Q: The target is a bacterial acyl-CoA thioesterase, and the binder is a 63-residue minibinder.

Target sequence: MDNFKFYTELKVRYEETDAMSVVYYGKYFVFFEVARTEYLKNIGHNYVDIEENGFYFMVVESNCKYYNPARYDDDLKIFTKIEYVRNSSFNFLYEVVKEKNGGKIQIAKGNTVLVCVSSKDFKPRRIPEYLRIAIQNFENSPIG

Starting design: MEEELEELARRYFYLALESKNYYIESTLIFTPDGSYPFIFYVKFKSNGKEFEAEFFFFKKKKQ

The predicted pose of the binder on its target:
């Protein structure tokens, strides 16, 4: 939540839960994918347009740390930002919370490292300048 | 066998969440051969004893 300007809301559905109506640990990576898709939309971009320009963003690594369970019908907020942008890679950070009785319950934290590759040969490529600028403008703008 | 291991990992996940003193994390890594190793680590205390496990799974491309 600290220094996050964007979040995605979602409600936990039955299919995302397992025994005791708890969200299965693997489903958080799907939540992260939703969150980064919405993040890109928020700054004026989407995967379809990027891929039509000959680039793919491939997940190289993703991590999740679990603090509290999420359960069926919980309303979650997935705070999302980009920590850094390198030449061909960038790292999303996530904080998953639910709000209850005016307080926040931390559910999970995570990150996803993505690499920009050419759709032609799948070799790393410099992140397109327009996207780099959009990320920098959003992340460096005042909260407010 | 992989199903049995995944069931055990899920069981450890739920036991840890009940324990009030736990550390749980998972990591998904892409390898150049197109597989995605998945590592699930869990540590918790129950009845004064410490439990710790690390699970390795591999996701494969569908044809």
């Amino acid at each position: 939540m600290d220094n996050f300007k964007f979040y995605t809301e979602l409600k936990v559905r039955y299919e995302e839960t397992d025994a005791m109506s708890v969200v299965y640990y693997g489903k958080y990576f799907v939540f992260f994918e939703v969150a980064r898709t919405e993040y890109l939309k928020n700054i004026g971009h989407n995967y379809v347009d990027i891929e039509e320009n000959g680039f793919y963003f491939m997940v190289v690594e993703s991590n999740c740390k679990y603090y509290n369970p999420a359960r069926y019908d919980d309303d979650l907020k997935i705070f999302t930002k980009i920590e850094y942008v390198r030449n061909s890679s960038f790292n999303f950070l996530y904080e998953v919370v639910k709000e209850k009785n005016g307080g926040k319950i931390q559910i999970a934290k995570g990150n996803t490292v993505l690499v920009c590759v050419s759709s032609k040969d799948f070799k790393p490529r410099r992140i397109p300048e327009y996207l780099r600028i959009a990320i920098q403008n959003f992340e460096n703008s005042p909260i407010g | 066998m992989e199903e049995e291991l995944e069931e055990l990992a899920r069981r450890y996940f739920y036991l840890a969440l009940e324990s009030k003193n736990y550390y749980i994390e998972s990591t998904l890594i892409f390898t150049p051969d197109g597989s995605y190793p998945f590592i699930f680590y869990v540590k918790f205390k129950s009845n004064g004893k410490e439990f710790e496990a690390e699970f390795f799974f591999f996701k494969k491309k569908k044809q």

How does this design sit on the target?

A: All structures and outcomes here are computed predictions, not measurements. The binder's first strand pairs with the backbone of target Val60, Ser62, Cys64 and Tyr66. Its helix lies across target Asp18, Val22, Tyr24 and Tyr25, while its second strand covers target Tyr25 and Phe29. This design is the current lead until a mutant outranks it, and each mutant is built on and compared with the current lead.

Q: What does p.Tyr22Gln + p.Ser26Glu do? Binder Tyr22 rests on target Tyr67 and hydrogen-bonds to its backbone. Binder Ser26 sits against target Phe29 and Tyr66, bonding to Tyr66 and the Cys64 backbone.

A: The mutant ranks lower, with no reliable placement on the target. A longer, charged side chain at 26 may fit poorly against the rings, though either edit could be responsible.

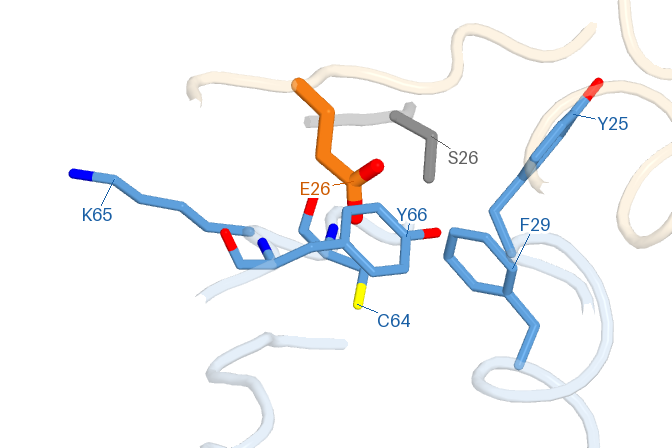
p.Ser26Glu overlaid on the earlier pose, with the old side chain gray, the new one orange, and target residues including Phe29 and Tyr66 blue. Only one of the repeated predictions is pictured each time, with dashes for its possible hydrogen bonds; the description keeps to bonds found in a majority of the models.

Q: And p.Tyr22Ile + p.Phe40Val? Binder Tyr22 meets target Tyr67, and binder Phe40 leans on target Tyr25.

A: It is predicted to bind worse, and its pose is uncertain. Both replacements are smaller and branch near the backbone, so they may not reach the same surfaces.

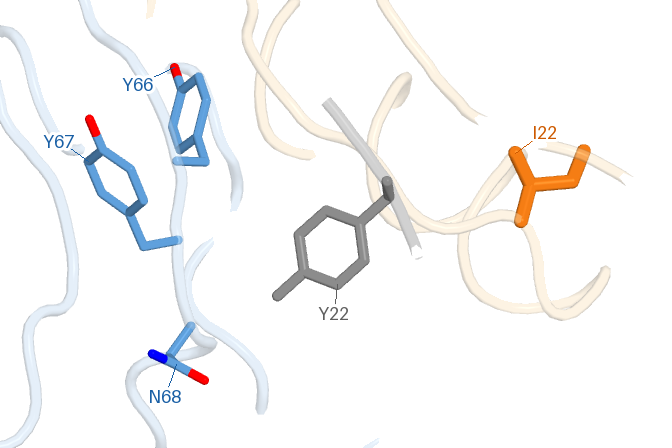
p.Tyr22Ile on the earlier pose, beside target Tyr66, Tyr67 and Asn68.

Q: What about p.Glu18Trp + p.Phe40Ala? Binder Glu18 grazes target Met20, while binder Phe40 covers target Tyr25.

A: This pair ranks lower. No dependable pose emerges. Alanine may leave target Tyr25 exposed, but the bulky tryptophan could also contribute.

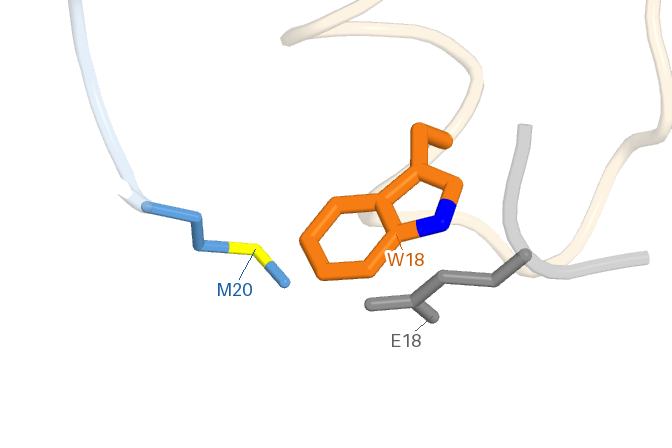
p.Glu18Trp on the earlier pose, near target Met20.

Q: Binder Phe13 touches target Tyr25 and Tyr66, and binder Glu25 lies along target Lys65. How does p.Phe13Val + p.Glu25Asp fare?

A: Predicted binding is worse, with no clear placement. Both side chains shorten and plausibly fall short of their partners.

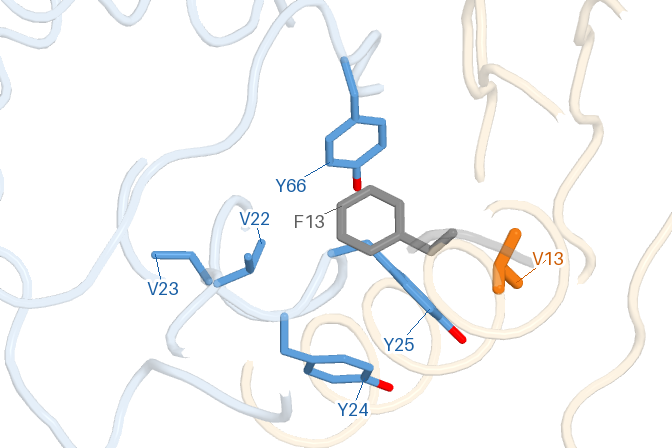
p.Phe13Val on the earlier pose, near target Tyr24, Tyr25 and Tyr66.

Q: And p.Phe13Leu + p.Leu28His? Binder Phe13 contacts those same tyrosines, and binder Leu28 pairs with target Ser62 through the backbone.

A: The mutant ranks lower and cannot be placed reliably. Position 13 may need an aromatic ring, although neither edit there comes alone.

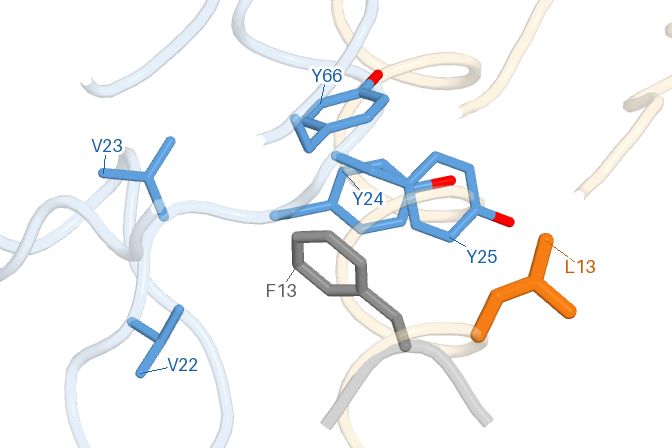
p.Phe13Leu on the earlier pose, near target Tyr24, Tyr25 and Tyr66.

Q: What of p.Tyr14Leu + p.Phe40Leu? Binder Tyr14 touches target Val22 and Asp18, hydrogen-bonding to the latter, and binder Phe40 meets target Tyr25.

A: It is predicted to bind better and becomes the current lead. Leu14 keeps only the Val22 contact, and Leu40 still covers Tyr25. Binder Tyr22 gains a hydrogen bond to the target Asn68 backbone, and the binder Ser26 backbone gains one to target Asn63. Leucine seems to supply enough hydrophobic surface at both sites, but the edits' shares are unknown.

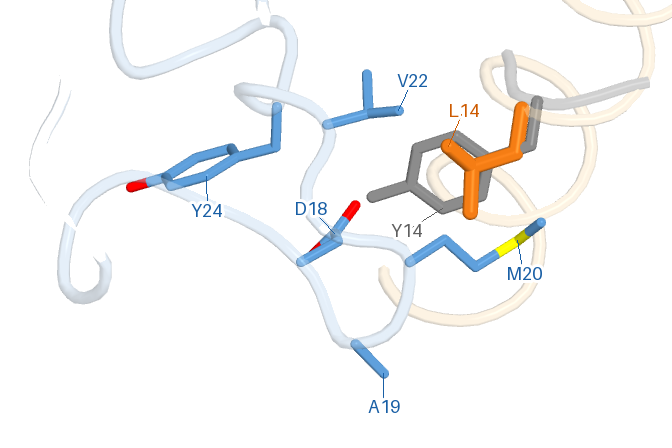
p.Tyr14Leu beside target Asp18, Val22 and Tyr24.

Q: Binder Tyr22 now bonds to the backbone of target Tyr67 and Asn68, and binder Leu28 pairs with target Ser62. What follows from p.Tyr22His + p.Leu28Gln?

A: That mutant ranks far lower, without a trustworthy pose. Histidine may be too short to hold that end of the strand, though the pair leaves the cause open.

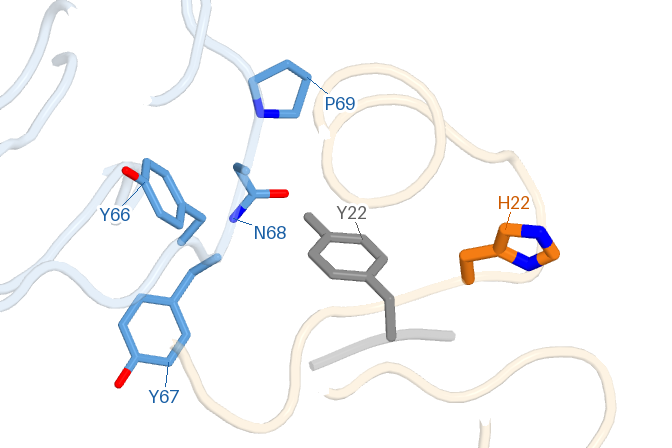
p.Tyr22His on the earlier pose, near target Tyr67 and Asn68.

Q: And p.Glu2Asn + p.Ser26Ala? Binder Glu2 has no lasting target contact, while binder Ser26 nestles against target Phe29 and Tyr66, hydrogen-bonding to the tyrosine.

A: It ranks about the same, so the current lead stays. Ala26 keeps the packing and backbone bonds without the hydroxyl, suggesting that the bond to Tyr66 is dispensable. Binder Leu28 gains packing against target Ser62, and binder Tyr22 loses its bond to target Asn68.

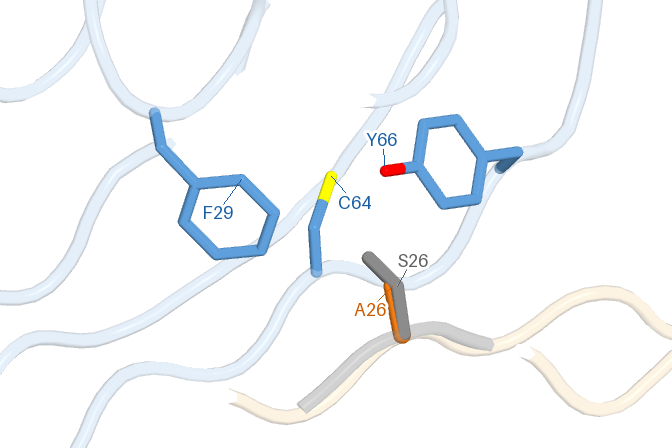
p.Ser26Ala beside target Phe29, Cys64 and Tyr66.

Q: What about p.Ser26Ala + p.Leu28Gln, changing that same serine and the leucine paired with target Ser62?

A: This ranks higher, and both edits carry forward. Ala26 still fits against target Phe29 and Tyr66, and Gln28 preserves the backbone pairing. The bonds from binder 26 to target Asn63 and binder 22 to target Asn68 drop out. The previous mutant hints that Gln28 matters, but the contacts do not explain the gain.

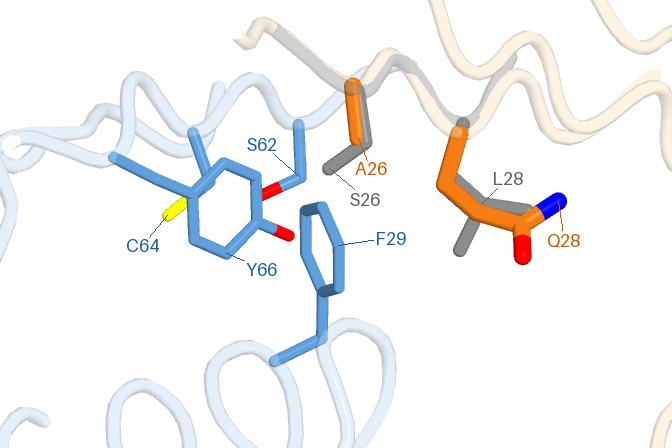
p.Ser26Ala + p.Leu28Gln with target Phe29, Ser62, Cys64 and Tyr66.

Q: Binder Ile29 brushes target Val60 and Glu61, and binder Phe38 lies on target Tyr25 and Phe29. How does p.Ile29Leu + p.Phe38Thr do?

A: It is predicted to bind worse. Leu29 settles against Glu61, but Thr38 hardly reaches Tyr25 and leaves Phe29. Binder Ala9 and Arg10 also lose packing against target Tyr25 and Asp18, respectively. Removing a ring from the aromatic patch is the likely cost.

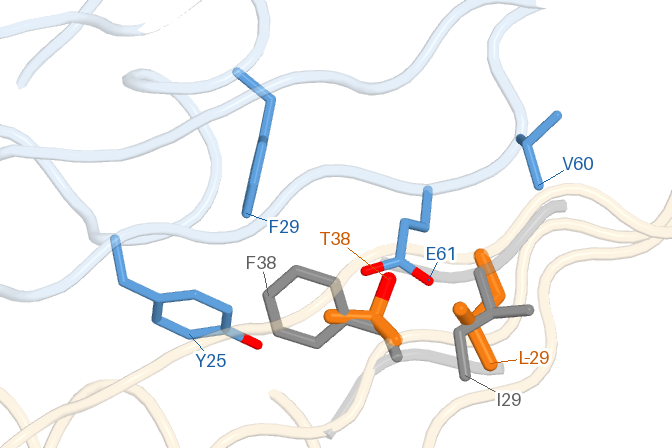
p.Ile29Leu + p.Phe38Thr with target Tyr25, Phe29, Val60 and Glu61.

Q: And p.Phe13Tyr + p.Ile29Leu? Binder Phe13 meets target Tyr25 and Tyr66, and binder Ile29 skims target Val60 and Glu61.

A: The mutant ranks higher and becomes the current lead. Tyr13 keeps both ring contacts, adds target Tyr24 and hydrogen-bonds to the target Val23 backbone. Leu29 rests on Glu61, while binder Arg10 loses its packing with target Asp18. The hydroxyl plausibly anchors the ring, though both edits may help.

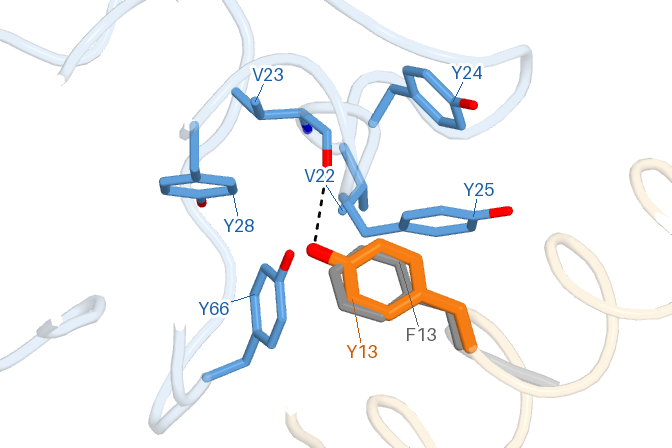
p.Phe13Tyr among target Val23, Tyr24, Tyr25 and Tyr66.

Q: What does p.Tyr22Asn + p.Tyr23Phe do? These binder tyrosines contact target Tyr67 and Lys65, respectively.

A: Predicted binding is far worse, and the pose is unresolved. Asparagine may not reach the Tyr67 backbone, but the missing hydroxyl at 23 could matter too.

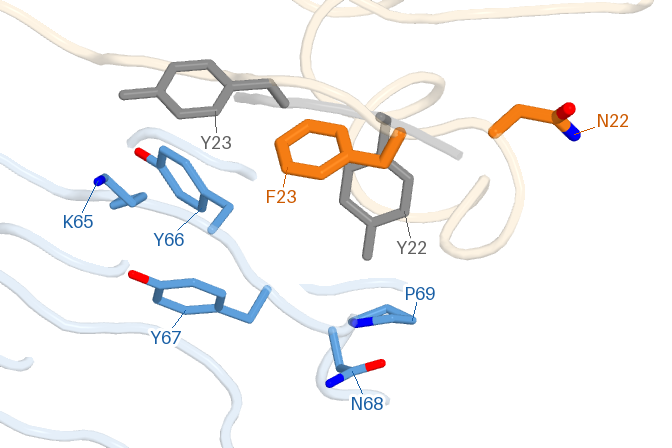
p.Tyr22Asn + p.Tyr23Phe on the earlier pose, near target Lys65 and Tyr67.

Q: Binder Arg10 now rests on target Tyr24, and binder Glu25 only skims target Cys64 through Tyr66. What about p.Arg10Gln + p.Glu25Gln?

A: It ranks far lower. Yet Gln10 touches target Asp18 and Tyr24, bonding to Asp18 and the backbone of target Val23 and Tyr25. Binder Glu7 and Leu17 gain contacts too, while Gln25 stays marginal. Binder Tyr13 loses its bond to Val23, perhaps displaced by Gln10. That loss or the removed charges may outweigh the new bonds.

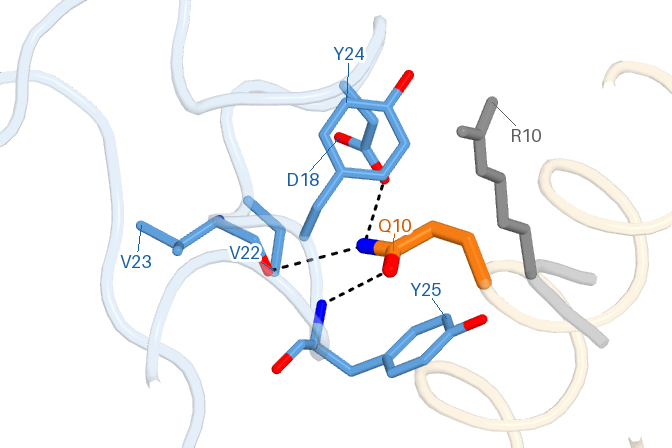
p.Arg10Gln beside target Asp18, Val23, Tyr24 and Tyr25.

Q: And p.Lys20Glu + p.Asn21Glu, at binder positions with no persistent target contact?

A: This mutant is predicted to bind better and takes over as the current lead. Neither glutamate engages the target. Binder Glu25 now bonds to target Asn63 and lies against it and Lys65, which binder Tyr23 releases. Added negative charge might suit that lysine, but no direct contact explains the gain.

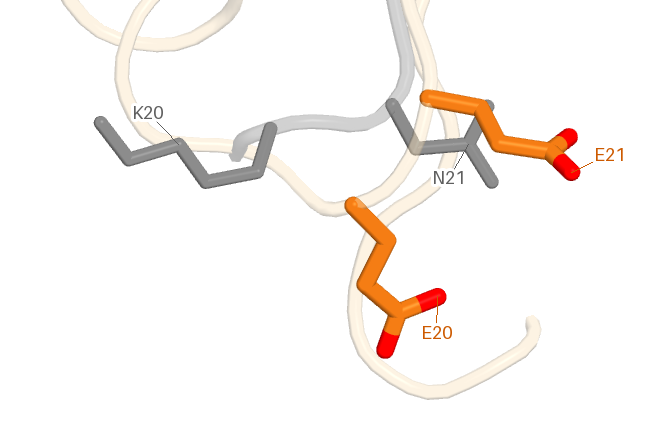
p.Lys20Glu + p.Asn21Glu, with no target residue close enough to draw.

Q: Binder Thr31 and Lys49 also lack stable target contacts. How does p.Thr31Asn + p.Lys49Glu fare?

A: It ranks far lower and has no reliable pose. The contacts offer no explanation.

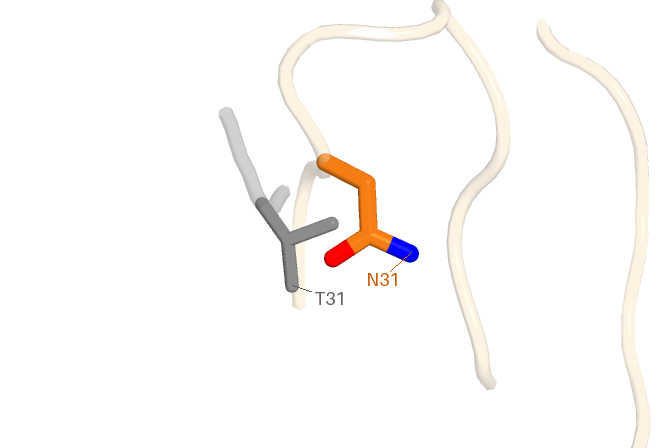
p.Thr31Asn, with no target residue within drawing range.

Q: What of p.Glu6Thr + p.Arg10Lys? In the current lead, binder Glu6 grazes target Tyr25, while binder Arg10 touches target Tyr24 and forms a salt bridge with target Asp18.

A: It is predicted to bind far worse. Thr6 only brushes both tyrosines, and Lys10 keeps Tyr24 but loses Asp18. Positive charge alone may not replace arginine's reach and flat, bond-rich tip, although the edit at 6 may contribute.

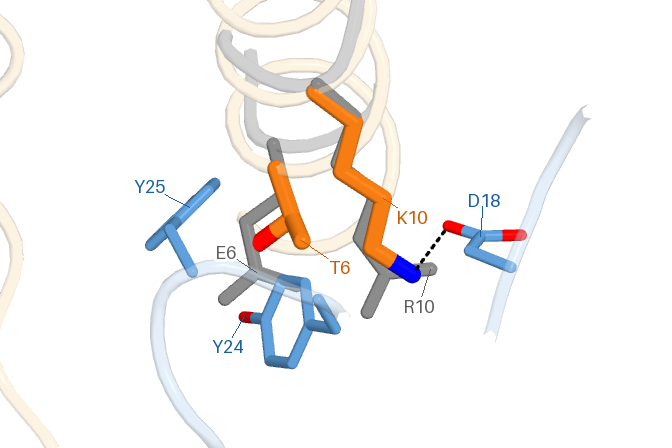
p.Glu6Thr + p.Arg10Lys with target Asp18, Tyr24 and Tyr25.

Q: And p.Glu25Thr + p.Ala26Trp? Binder Glu25 engages target Asn63 and Lys65, and binder Ala26 faces target Phe29 and Tyr66.

A: The pair ranks far lower, with no dependable placement. Tryptophan probably overfills a space suited to alanine or serine, and threonine may forfeit glutamate's contacts.

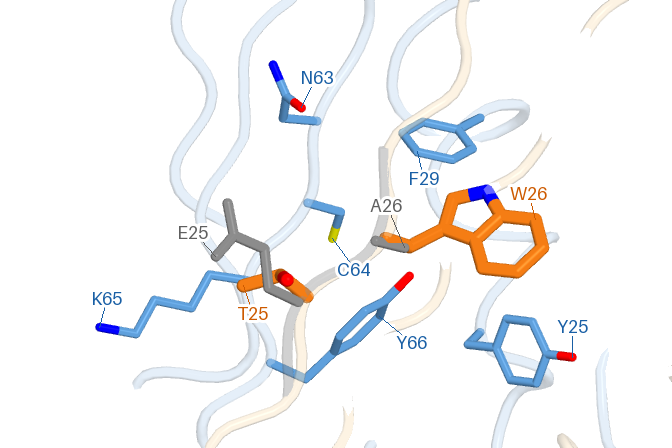
p.Glu25Thr + p.Ala26Trp with target Phe29, Asn63, Lys65 and Tyr66.

Q: Binder Glu18 lightly touches target Met20, and binder Thr31 has no regular partner. What does p.Glu18Gln + p.Thr31Asn do?

A: It ranks higher, and both edits join the current lead. The contacts are essentially unchanged, leaving the gain unexplained. Since Asn31 is tolerated here, p.Lys49Glu becomes the likelier cause of the earlier drop.

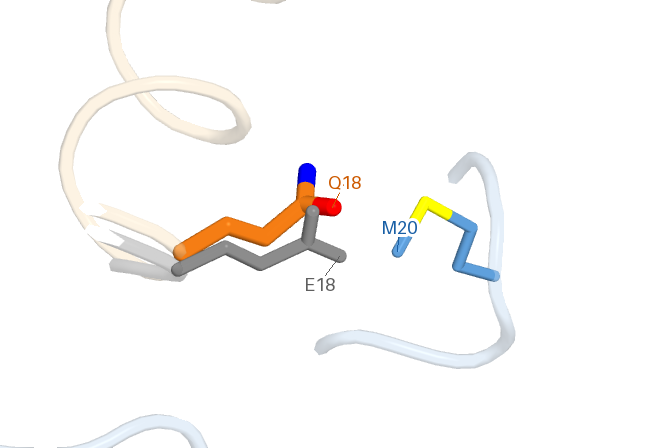
p.Glu18Gln near target Met20.

Q: What about p.Leu15Arg + p.Tyr22Arg? Binder Leu15 has no lasting target contact, and binder Tyr22 lies on target Tyr67, bonding to its backbone.

A: Predicted binding is about level, so the current lead stands. Arg15 finds no partner, while Arg22 keeps the backbone bond and trades the packing for a bond to target Asn68. Binder Leu17 and Tyr23 gain contacts, but binder Glu25 and Ala26 lose theirs with target Asn63. Reach and hydrogen bonding may matter more at 22 than a ring.

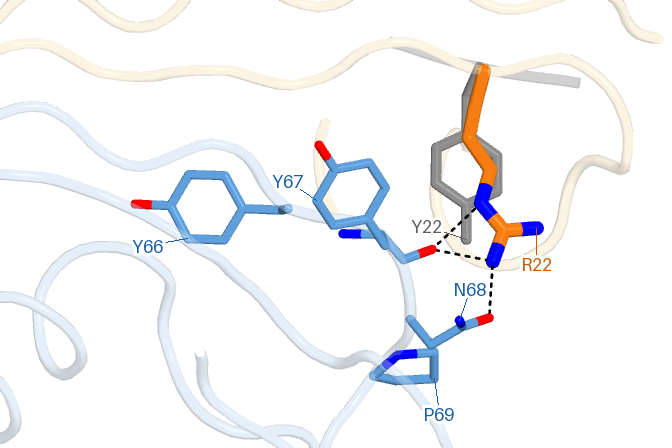
p.Tyr22Arg beside target Tyr67 and Asn68.

Q: Which design is best overall?

A: The current lead, which is predicted to bind far better than the start and has a confidently modelled interface. It carries p.Phe13Tyr + p.Tyr14Leu + p.Glu18Gln + p.Lys20Glu + p.Asn21Glu + p.Ser26Ala + p.Leu28Gln + p.Ile29Leu + p.Thr31Asn + p.Phe40Leu.

Final design: MEEELEELARRYYLLALQSEEYYIEATQLFNPDGSYPFILYVKFKSNGKEFEAEFFFFKKKKQ

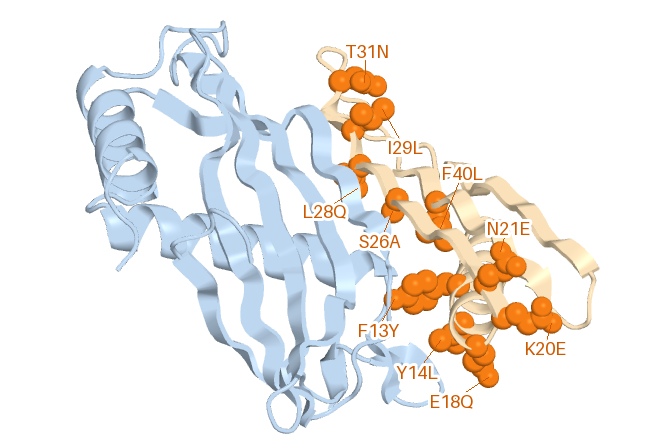
The final complex, with the target pale blue, the binder pale orange and side chains that differ from the start as orange spheres.

Q: So what does this target want from a binder?

A: The predictions favor a strand whose positions 24, 26, 28 and 30 pair with target Tyr66, Cys64, Ser62 and Val60, together with hydrophobic cover for target Tyr25, Phe29 and Tyr66. On the binder, that means a small residue at 26, phenylalanine at 38, leucine or phenylalanine at 40, and a ring at 13, where tyrosine can also bond to the target backbone.

Around that core, they favor arginine at 10 near target Asp18 and Tyr24, leucine at 14 on target Val22, glutamate at 25 by target Asn63 and Lys65, and a long hydrogen-bond donor at 22 for target Tyr67. They disfavor bulk or charge at 26, short replacements at 13, 22, 38 and 40, and lysine or glutamine at 10. Because the edits come in pairs, these preferences remain inferences, and extra hydrogen bonds alone do not ensure better predicted binding.